Large ribosomal subunit protein uL16 is part of the ribosome, the machine that makes proteins. The site on it spans a strand, a neighboring helix and several loops, mixing positively charged side chains with aromatic and aliphatic ones. The binder is a nanobody with three binding loops, CDR1 to CDR3.

Target sequence: MLMPKRVKYRKTQRGRMKGNSGRGTDVSFGSFGLKAIEPAWITSRQIEAARVAMTRFMKRDGKIWIRIFPDKPVTKKPAETRMGSGKGSPEFWVAVVKPGRIMFEADGVPKEVATEAFRLAAKKLPIKTRFIVRPDYED

Starting nanobody: EVKLVESGGGLVQPGGSLRLSCAASGSTFIPNAMGWYRQTPGKQRDLVADIASRGRTYYGDSVKGRFTISRDNTKNTVYLQMNSLKPEDTAVYYCYGQDDDADWYWGQGTQVTVSS

This is the structural model for those sequences.
């Protein structure tokens, strides 16, 4: 969107004027996001548990996006076996998450539904999180 | 089962252009998101660009302004137009998709090489 051609320099307050400049604009696909506020390695199992919690609660009514991918392999070979033998196979996979990373996004449901879905998802994650609403969201 | 098929990779000179395509076959639904990651040897996959079913897009900082992602929902196909290519863009480019359950699907990858 965006064409600032009609009333651009006066108090037109077109799109820019109606919405604040979106800060927390890490939410890119949906209206709502679940943001990490601590660093962590989040396992693929934890991501799946969070996904299931959200999809069960929202059923087919909305859309959910996972914005992190667990592409880092982790081995759990005991130290005493690692020194003289072959290397272990990956035991599991993690997404490396830094504070501020949007991990999940949602849309197509009321804000209250997204809030509860994300609360359920957050219980499956090993870190504290924050619910984010995109700045231009309308109730 | 959903399968993702990439095409359009190849060798190109710096400053050149390529257009990647990725079709989601074996599916009658519109994926929630489709897009591209890239990977150089020994590194993790980096998100290049992706696009939601409703058209919102995201671009990684290193490609913003040079790459354009688009999708054709009638063909369940996503396109990545890559302009002003640099040697740093050399990688295997993987198509990905997410379905309505946010399950991930990956293509086999297509090599893009930017070199004199």

Residues are numbered sequentially along each chain, without an antibody numbering scheme. All structures and outcomes here are computed, and none is confirmed by experiment. Each design makes replacements in the nanobody and is compared with the template, the best design up to that point.

## Design 1: positions 54, 57 and 101

Changing Arg54 to Tyr and Thr57 to Ser in CDR2, with Asp101 to Leu in CDR3, is predicted to improve binding. Arg54 only grazes the target's Lys63, whereas tyrosine packs against Lys63 and Trp65 and hydrogen-bonds to the target's Asp107. Leu101 keeps a backbone hydrogen bond to the target's Arg51 and adds packing on its Arg60. Ser57 stays peripheral.

Elsewhere, the nanobody's Asp100 gains a salt bridge to Arg60, while its Arg45 loses a backbone hydrogen bond to the target's Asp71. Credit belongs to the set, which becomes the template.

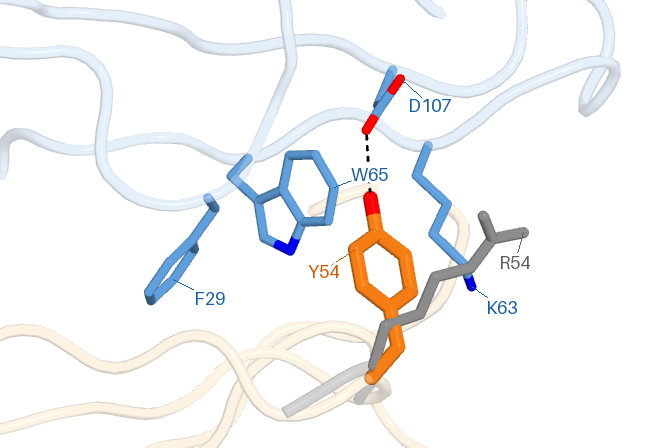
Arg54 to Tyr, with the old side chain in gray, the new one in orange, and the target's Phe29, Lys63, Trp65 and Asp107 in blue. The close-ups each come from a single predicted structure, whose polar contacts are dashed; the discussion ignores those that don't recur across predictions.

## Design 2: positions 32, 53 and 54

Asn32 to Phe in CDR1, with Ser53 to Asn and Tyr54 to Trp in CDR2, is computed to be strongly unfavorable. No reliable complex emerges. In the template, Asn32 hydrogen-bonds to the target's Lys63, which a phenylalanine side chain cannot do. Two larger rings may also crowd this patch, though the replacements cannot be judged separately.

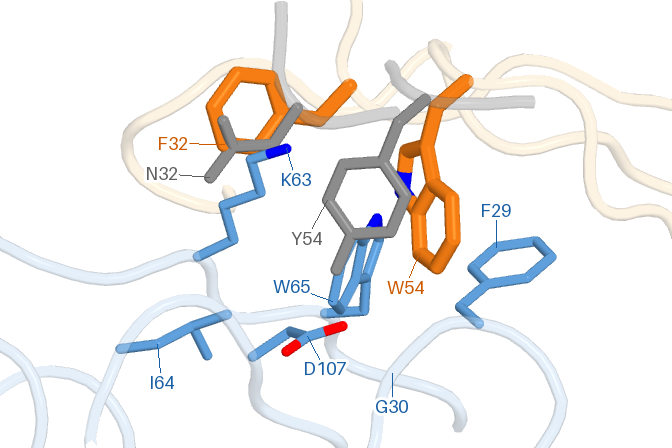
Tyr54 to Trp and Asn32 to Phe, near the target's Lys63, Trp65 and Asp107.

## Design 3: position 58

Tyr58 to Asn, in CDR2, is expected to hurt a great deal. Both side chains pack on the target's Ser28, so the contacts leave the loss unexplained. The template stands.

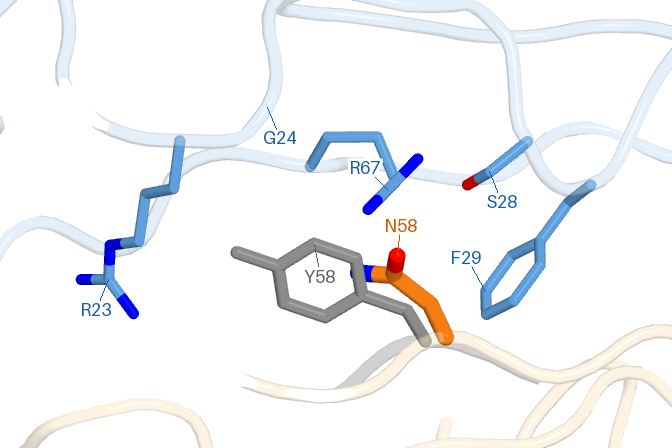
Tyr58 to Asn, beside the target's Ser28, Phe29 and Arg67.

## Design 4: positions 52, 54 and 58

Together, Ala52 to Asn, Tyr54 to Met and Tyr58 to Ile are predicted to be harmful. Asn52 adds a hydrogen bond to the backbone of the target's Phe29, and Ile58 extends its packing to the target's Phe29 and Arg67. However, Met54 gives up tyrosine's contacts with Lys63 and Asp107, and the nanobody's Asp50 loses its salt bridge to Arg67. These losses may outweigh the added packing.

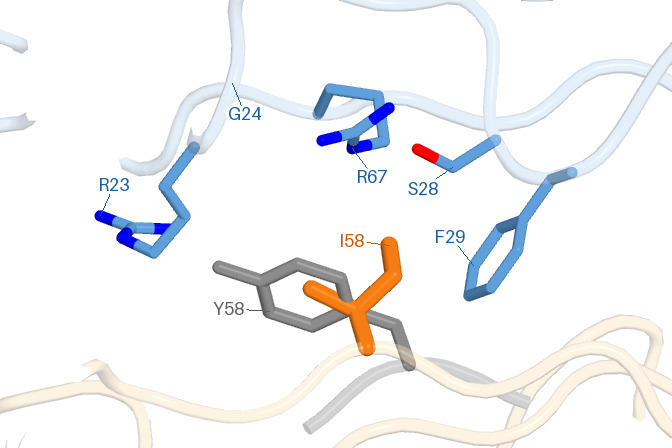
Tyr58 to Ile, near the target's Ser28, Phe29 and Arg67.

## Design 5: position 54

Reverting Tyr54 to Arg is predicted to impair binding. Arginine forms a salt bridge with the target's Asp107 but lacks the ring's packing on Lys63 and Trp65. This isolates one replacement from the first design, and suggests that a neutral aromatic suits the spot better than a positive charge near the target's lysine.

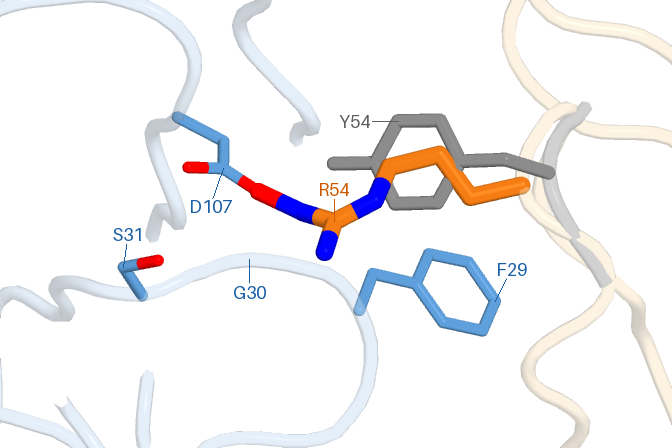
Tyr54 to Arg, near the target's Phe29 and Asp107, with the old binder laid onto the new pose.

## Design 6: position 56

Arg56 to Leu, in CDR2, is computed to be highly unfavorable. Arginine hydrogen-bonds to the backbone of the target's Phe29 and Gly30, and packs on Phe29 and Arg134. Leucine merely brushes this loop region, and the nanobody shifts. Arginine's reach and hydrogen bonds apparently more than repay any repulsion from Arg134.

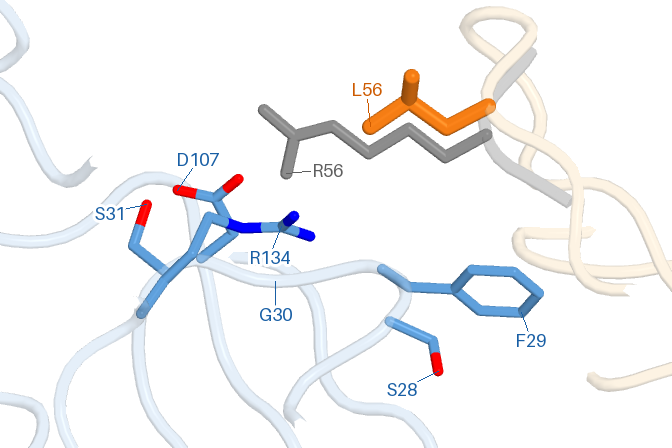
Arg56 to Leu, beside the target's Phe29, Gly30 and Arg134.

## Design 7: position 31

Pro31 to Phe, in CDR1, is predicted to be helpful. Neither residue makes lasting contact with the target, and the nanobody's Ala52 even loses packing on the target's Trp65, so contacts do not account for the gain. Removing proline may let the loop settle differently. Phe31 joins the template.

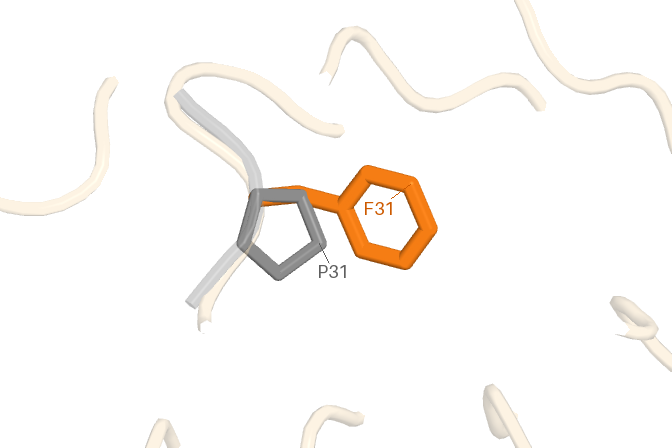
Pro31 to Phe, with no target residue close enough to be drawn.

## Design 8: position 51

Ile51 to Tyr, in CDR2, is expected to hurt severely. Isoleucine hardly meets the target's Phe29, yet with tyrosine no dependable pose is found. This position usually faces into a nanobody's core, so the ring may disturb the support beneath the loop.

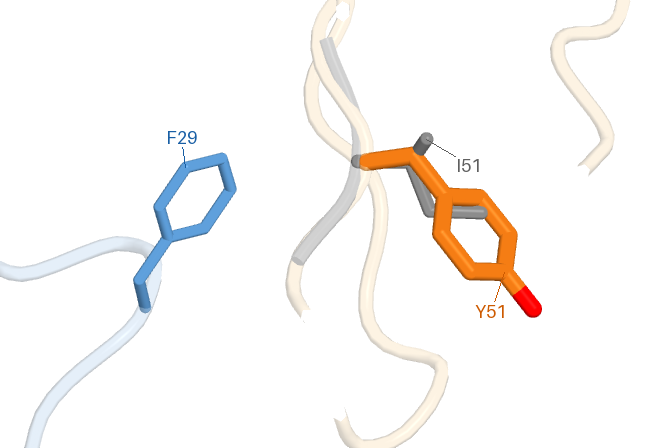
Ile51 to Tyr, near the target's Phe29, with the variant laid onto the earlier pose.

## Design 9: positions 57 and 103

Ser57 to Tyr in CDR2 and Asp103 to Gln in CDR3 are together computed to be favorable. Tyr57, like serine, only skims the target's Phe29. Asp103 forms a salt bridge with the target's Arg51 but also sits near its negatively charged Glu48. Neutral glutamine packs on Arg51 and avoids that repulsion, a plausible benefit although neither replacement is tried alone. Both enter the template.

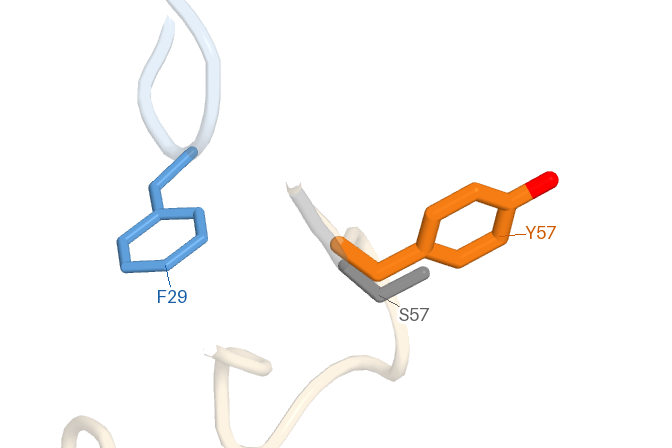
Ser57 to Tyr, near the target's Phe29.

## Design 10: position 102

Ala102 to Ile, in CDR3, is predicted to impair binding sharply. Both residues pack on the target's Arg51, Ile64 and Ile66, between helix and strand. With isoleucine, the nanobody's Leu101 loses packing on the target's Thr55 and Arg60, and its Asn32 loses packing on Trp65. The bulky, branched side chain may be too large for the space.

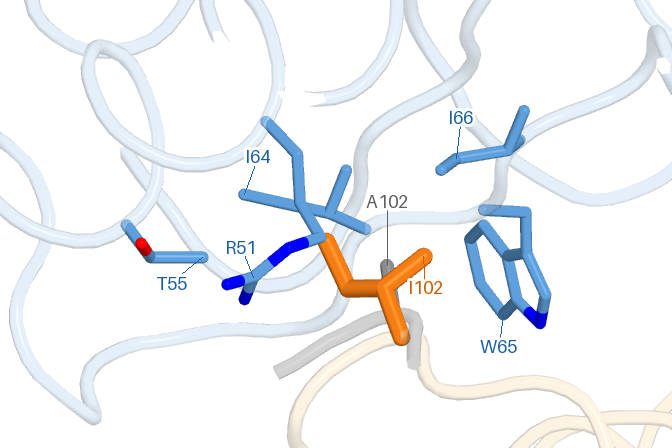
Ala102 to Ile, among the target's Arg51, Thr55, Ile64 and Ile66.

## Design 11: positions 32, 52 and 104

Combining Asn32 to Phe, Ala52 to Leu and Trp104 to Lys is predicted to be very harmful. No credible pose remains to inspect. The set removes Asn32's hydrogen bond to the target's Lys63, enlarges a residue resting on the target's Phe29 and Trp65, and puts a charge where CDR3's tryptophan covers the target's hydrophobic Ile66 and Phe69. Any of these could contribute.

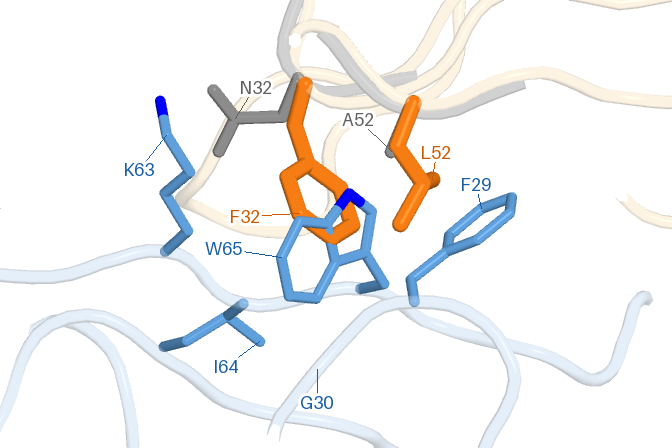
Asn32 to Phe and Ala52 to Leu, near the target's Phe29, Lys63 and Trp65, with the variant laid onto the earlier pose.

## Design 12: positions 51 and 101

Ile51 to Leu with Leu101 to Arg is expected to hurt substantially. Leu51 remains marginal to the interface. Arg101 keeps the backbone hydrogen bond to the target's Arg51, but trades packing on the target's Thr55 and Arg60 for a positive charge close to Arg60. The pose moves, perhaps through repulsion or altered support for CDR2.

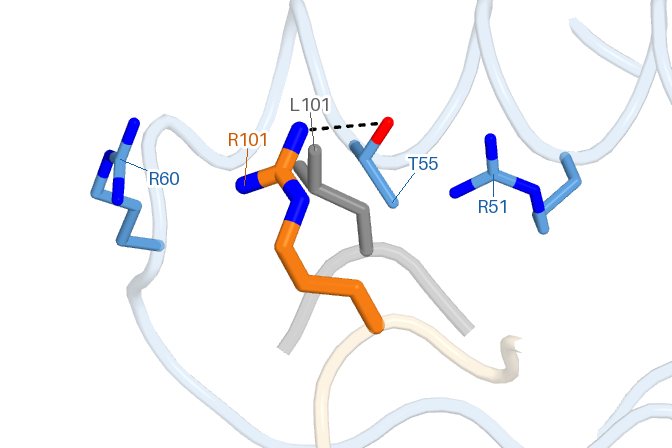
Leu101 to Arg, beside the target's Arg51, Thr55 and Arg60.

## Design 13: position 98

For Gln98 to Glu, in CDR3, the computed effect is strongly unfavorable. Glutamine packs on the target's Ile66 and hydrogen-bonds to its backbone; with glutamate, the complex cannot be placed with confidence. Glutamate has nearly the same shape, but it is charged and lacks the amide's hydrogen-bond donor, which probably matters against this strand.

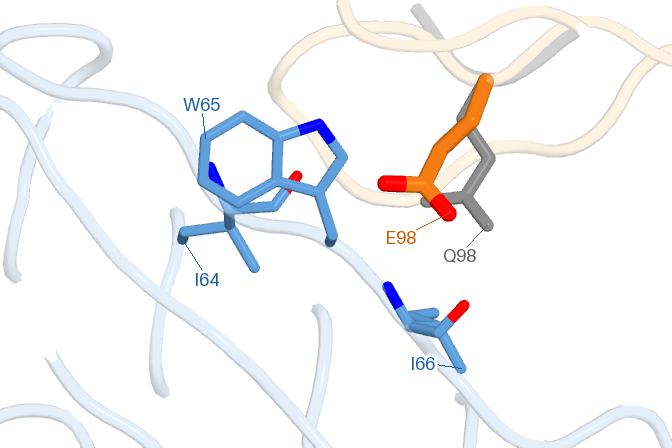
Gln98 to Glu, by the target's Ile64, Trp65 and Ile66, with the variant laid onto the earlier pose.

## Design 14: positions 54, 58 and 96

Tyr54 to Leu, Tyr58 to Ala and, in CDR3, Tyr96 to Phe are jointly predicted to impair binding. Leu54 loses the packing on the target's Lys63, Ala58 no longer grazes its Ser28, and Phe96 loses a faint contact with its Arg67. The nanobody shifts, loosening its Ala33 from the target's Phe29 and its Trp104 from Ile66. Several modest losses may add up.

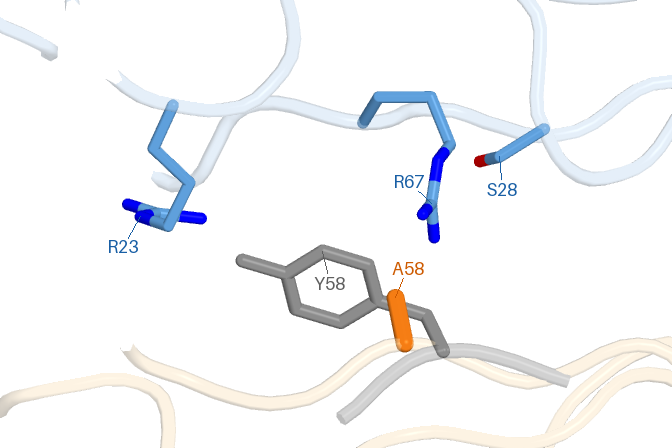
Tyr58 to Ala, near the target's Arg23, Ser28 and Arg67.

## Design 15: positions 53 and 102

Ser53 to Gln with Ala102 to Pro is predicted to be harmless, though no better than the template, which stays. Gln53 turns a glancing contact with the target's Lys63 into a hydrogen bond. Pro102 keeps alanine's packing partners, but the nanobody's Leu101 and Gln103 lose packing. Compact proline may fit more easily than isoleucine, or the new bond may mask a cost.

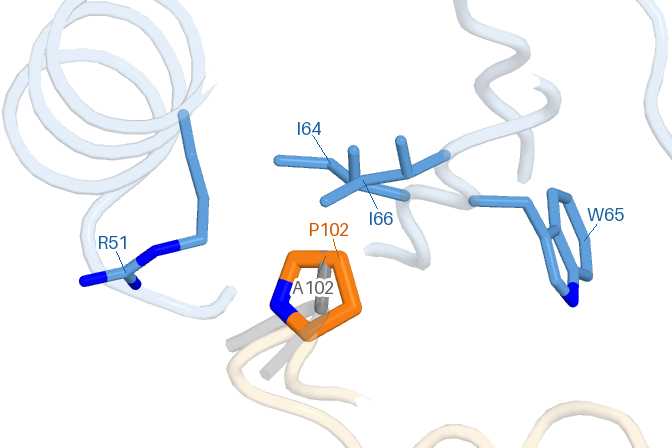
Ala102 to Pro, among the target's Arg51, Ile64 and Ile66.

## Design 16: positions 51, 53 and 101

The combination of Ile51 to Ser, Ser53 to Arg and Leu101 to Glu is computed to be very unfavorable. Ser51 still only brushes the target's Phe29, and Arg53 finds no stable partner. Glu101 retains contact with the target's Arg51 and Thr55 but leaves Arg60, forming no salt bridge despite the opposite charge. The pose changes, and the nanobody's Gln98 loses packing on the target's Ile66. Weaker support for CDR2 could again play a part.

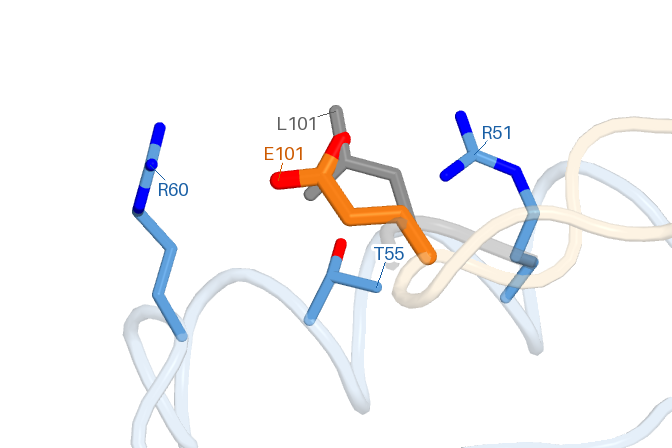
Leu101 to Glu, beside the target's Arg51, Thr55 and Arg60.

## Design 17: position 52

Ala52 to Ile is expected to neither help nor hurt. Isoleucine packs on the target's Phe29 and Trp65, as alanine does. The nanobody shifts, and its Asn32 and Ala33 lose packing on those rings, so the extra bulk seems only to redistribute contact. The template keeps alanine.

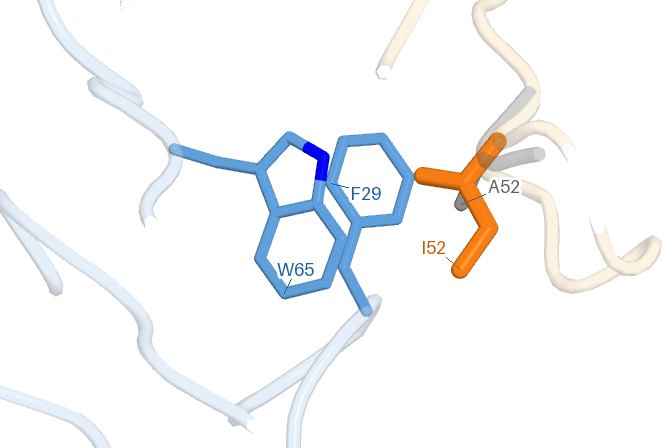
Ala52 to Ile, against the target's Phe29 and Trp65.

## What the predictions favor

The best overall is design 9, with a confidently modelled interface and much better predicted binding than the start. It carries Pro31 to Phe, Arg54 to Tyr, Thr57 to Tyr, Asp101 to Leu and Asp103 to Gln.

Final nanobody: EVKLVESGGGLVQPGGSLRLSCAASGSTFIFNAMGWYRQTPGKQRDLVADIASYGRYYYGDSVKGRFTISRDNTKNTVYLQMNSLKPEDTAVYYCYGQDDLAQWYWGQGTQVTVSS

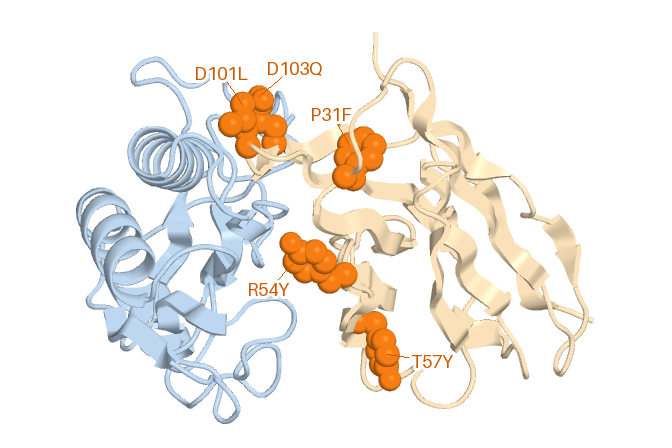
The final complex, with the target in pale blue, the nanobody in pale orange and the side chains that differ from the start as orange spheres.

Along the target's strand, the predictions favor neutral hydrogen-bonding side chains: the nanobody's Gln98 at the backbone of Ile66 and, less cleanly tested, its Asn32 at Lys63. The nanobody's Tyr54 adds aromatic packing on Lys63, while its Trp104 and Trp106 cover the target's Phe69.

Around the target's Phe29, the nanobody needs Arg56 to reach the loop backbone. Its Ala33 and Ala52 supply packing, and its Asp50 pairs with the target's Arg67. Beside the target's helix, the preferred CDR3 is uncharged at Leu101 and Gln103, with a compact residue between them. Nanobody positions with little direct contact count too, favoring Phe31, Ile51 and Tyr58.

The predictions argue against branched bulk at nanobody position 102 and against adding charge at 54, 98 or 101, although the evidence at 101 comes only from combined replacements. Even on this positively charged site, they favor close packing and backbone hydrogen bonds over simply adding acidic residues.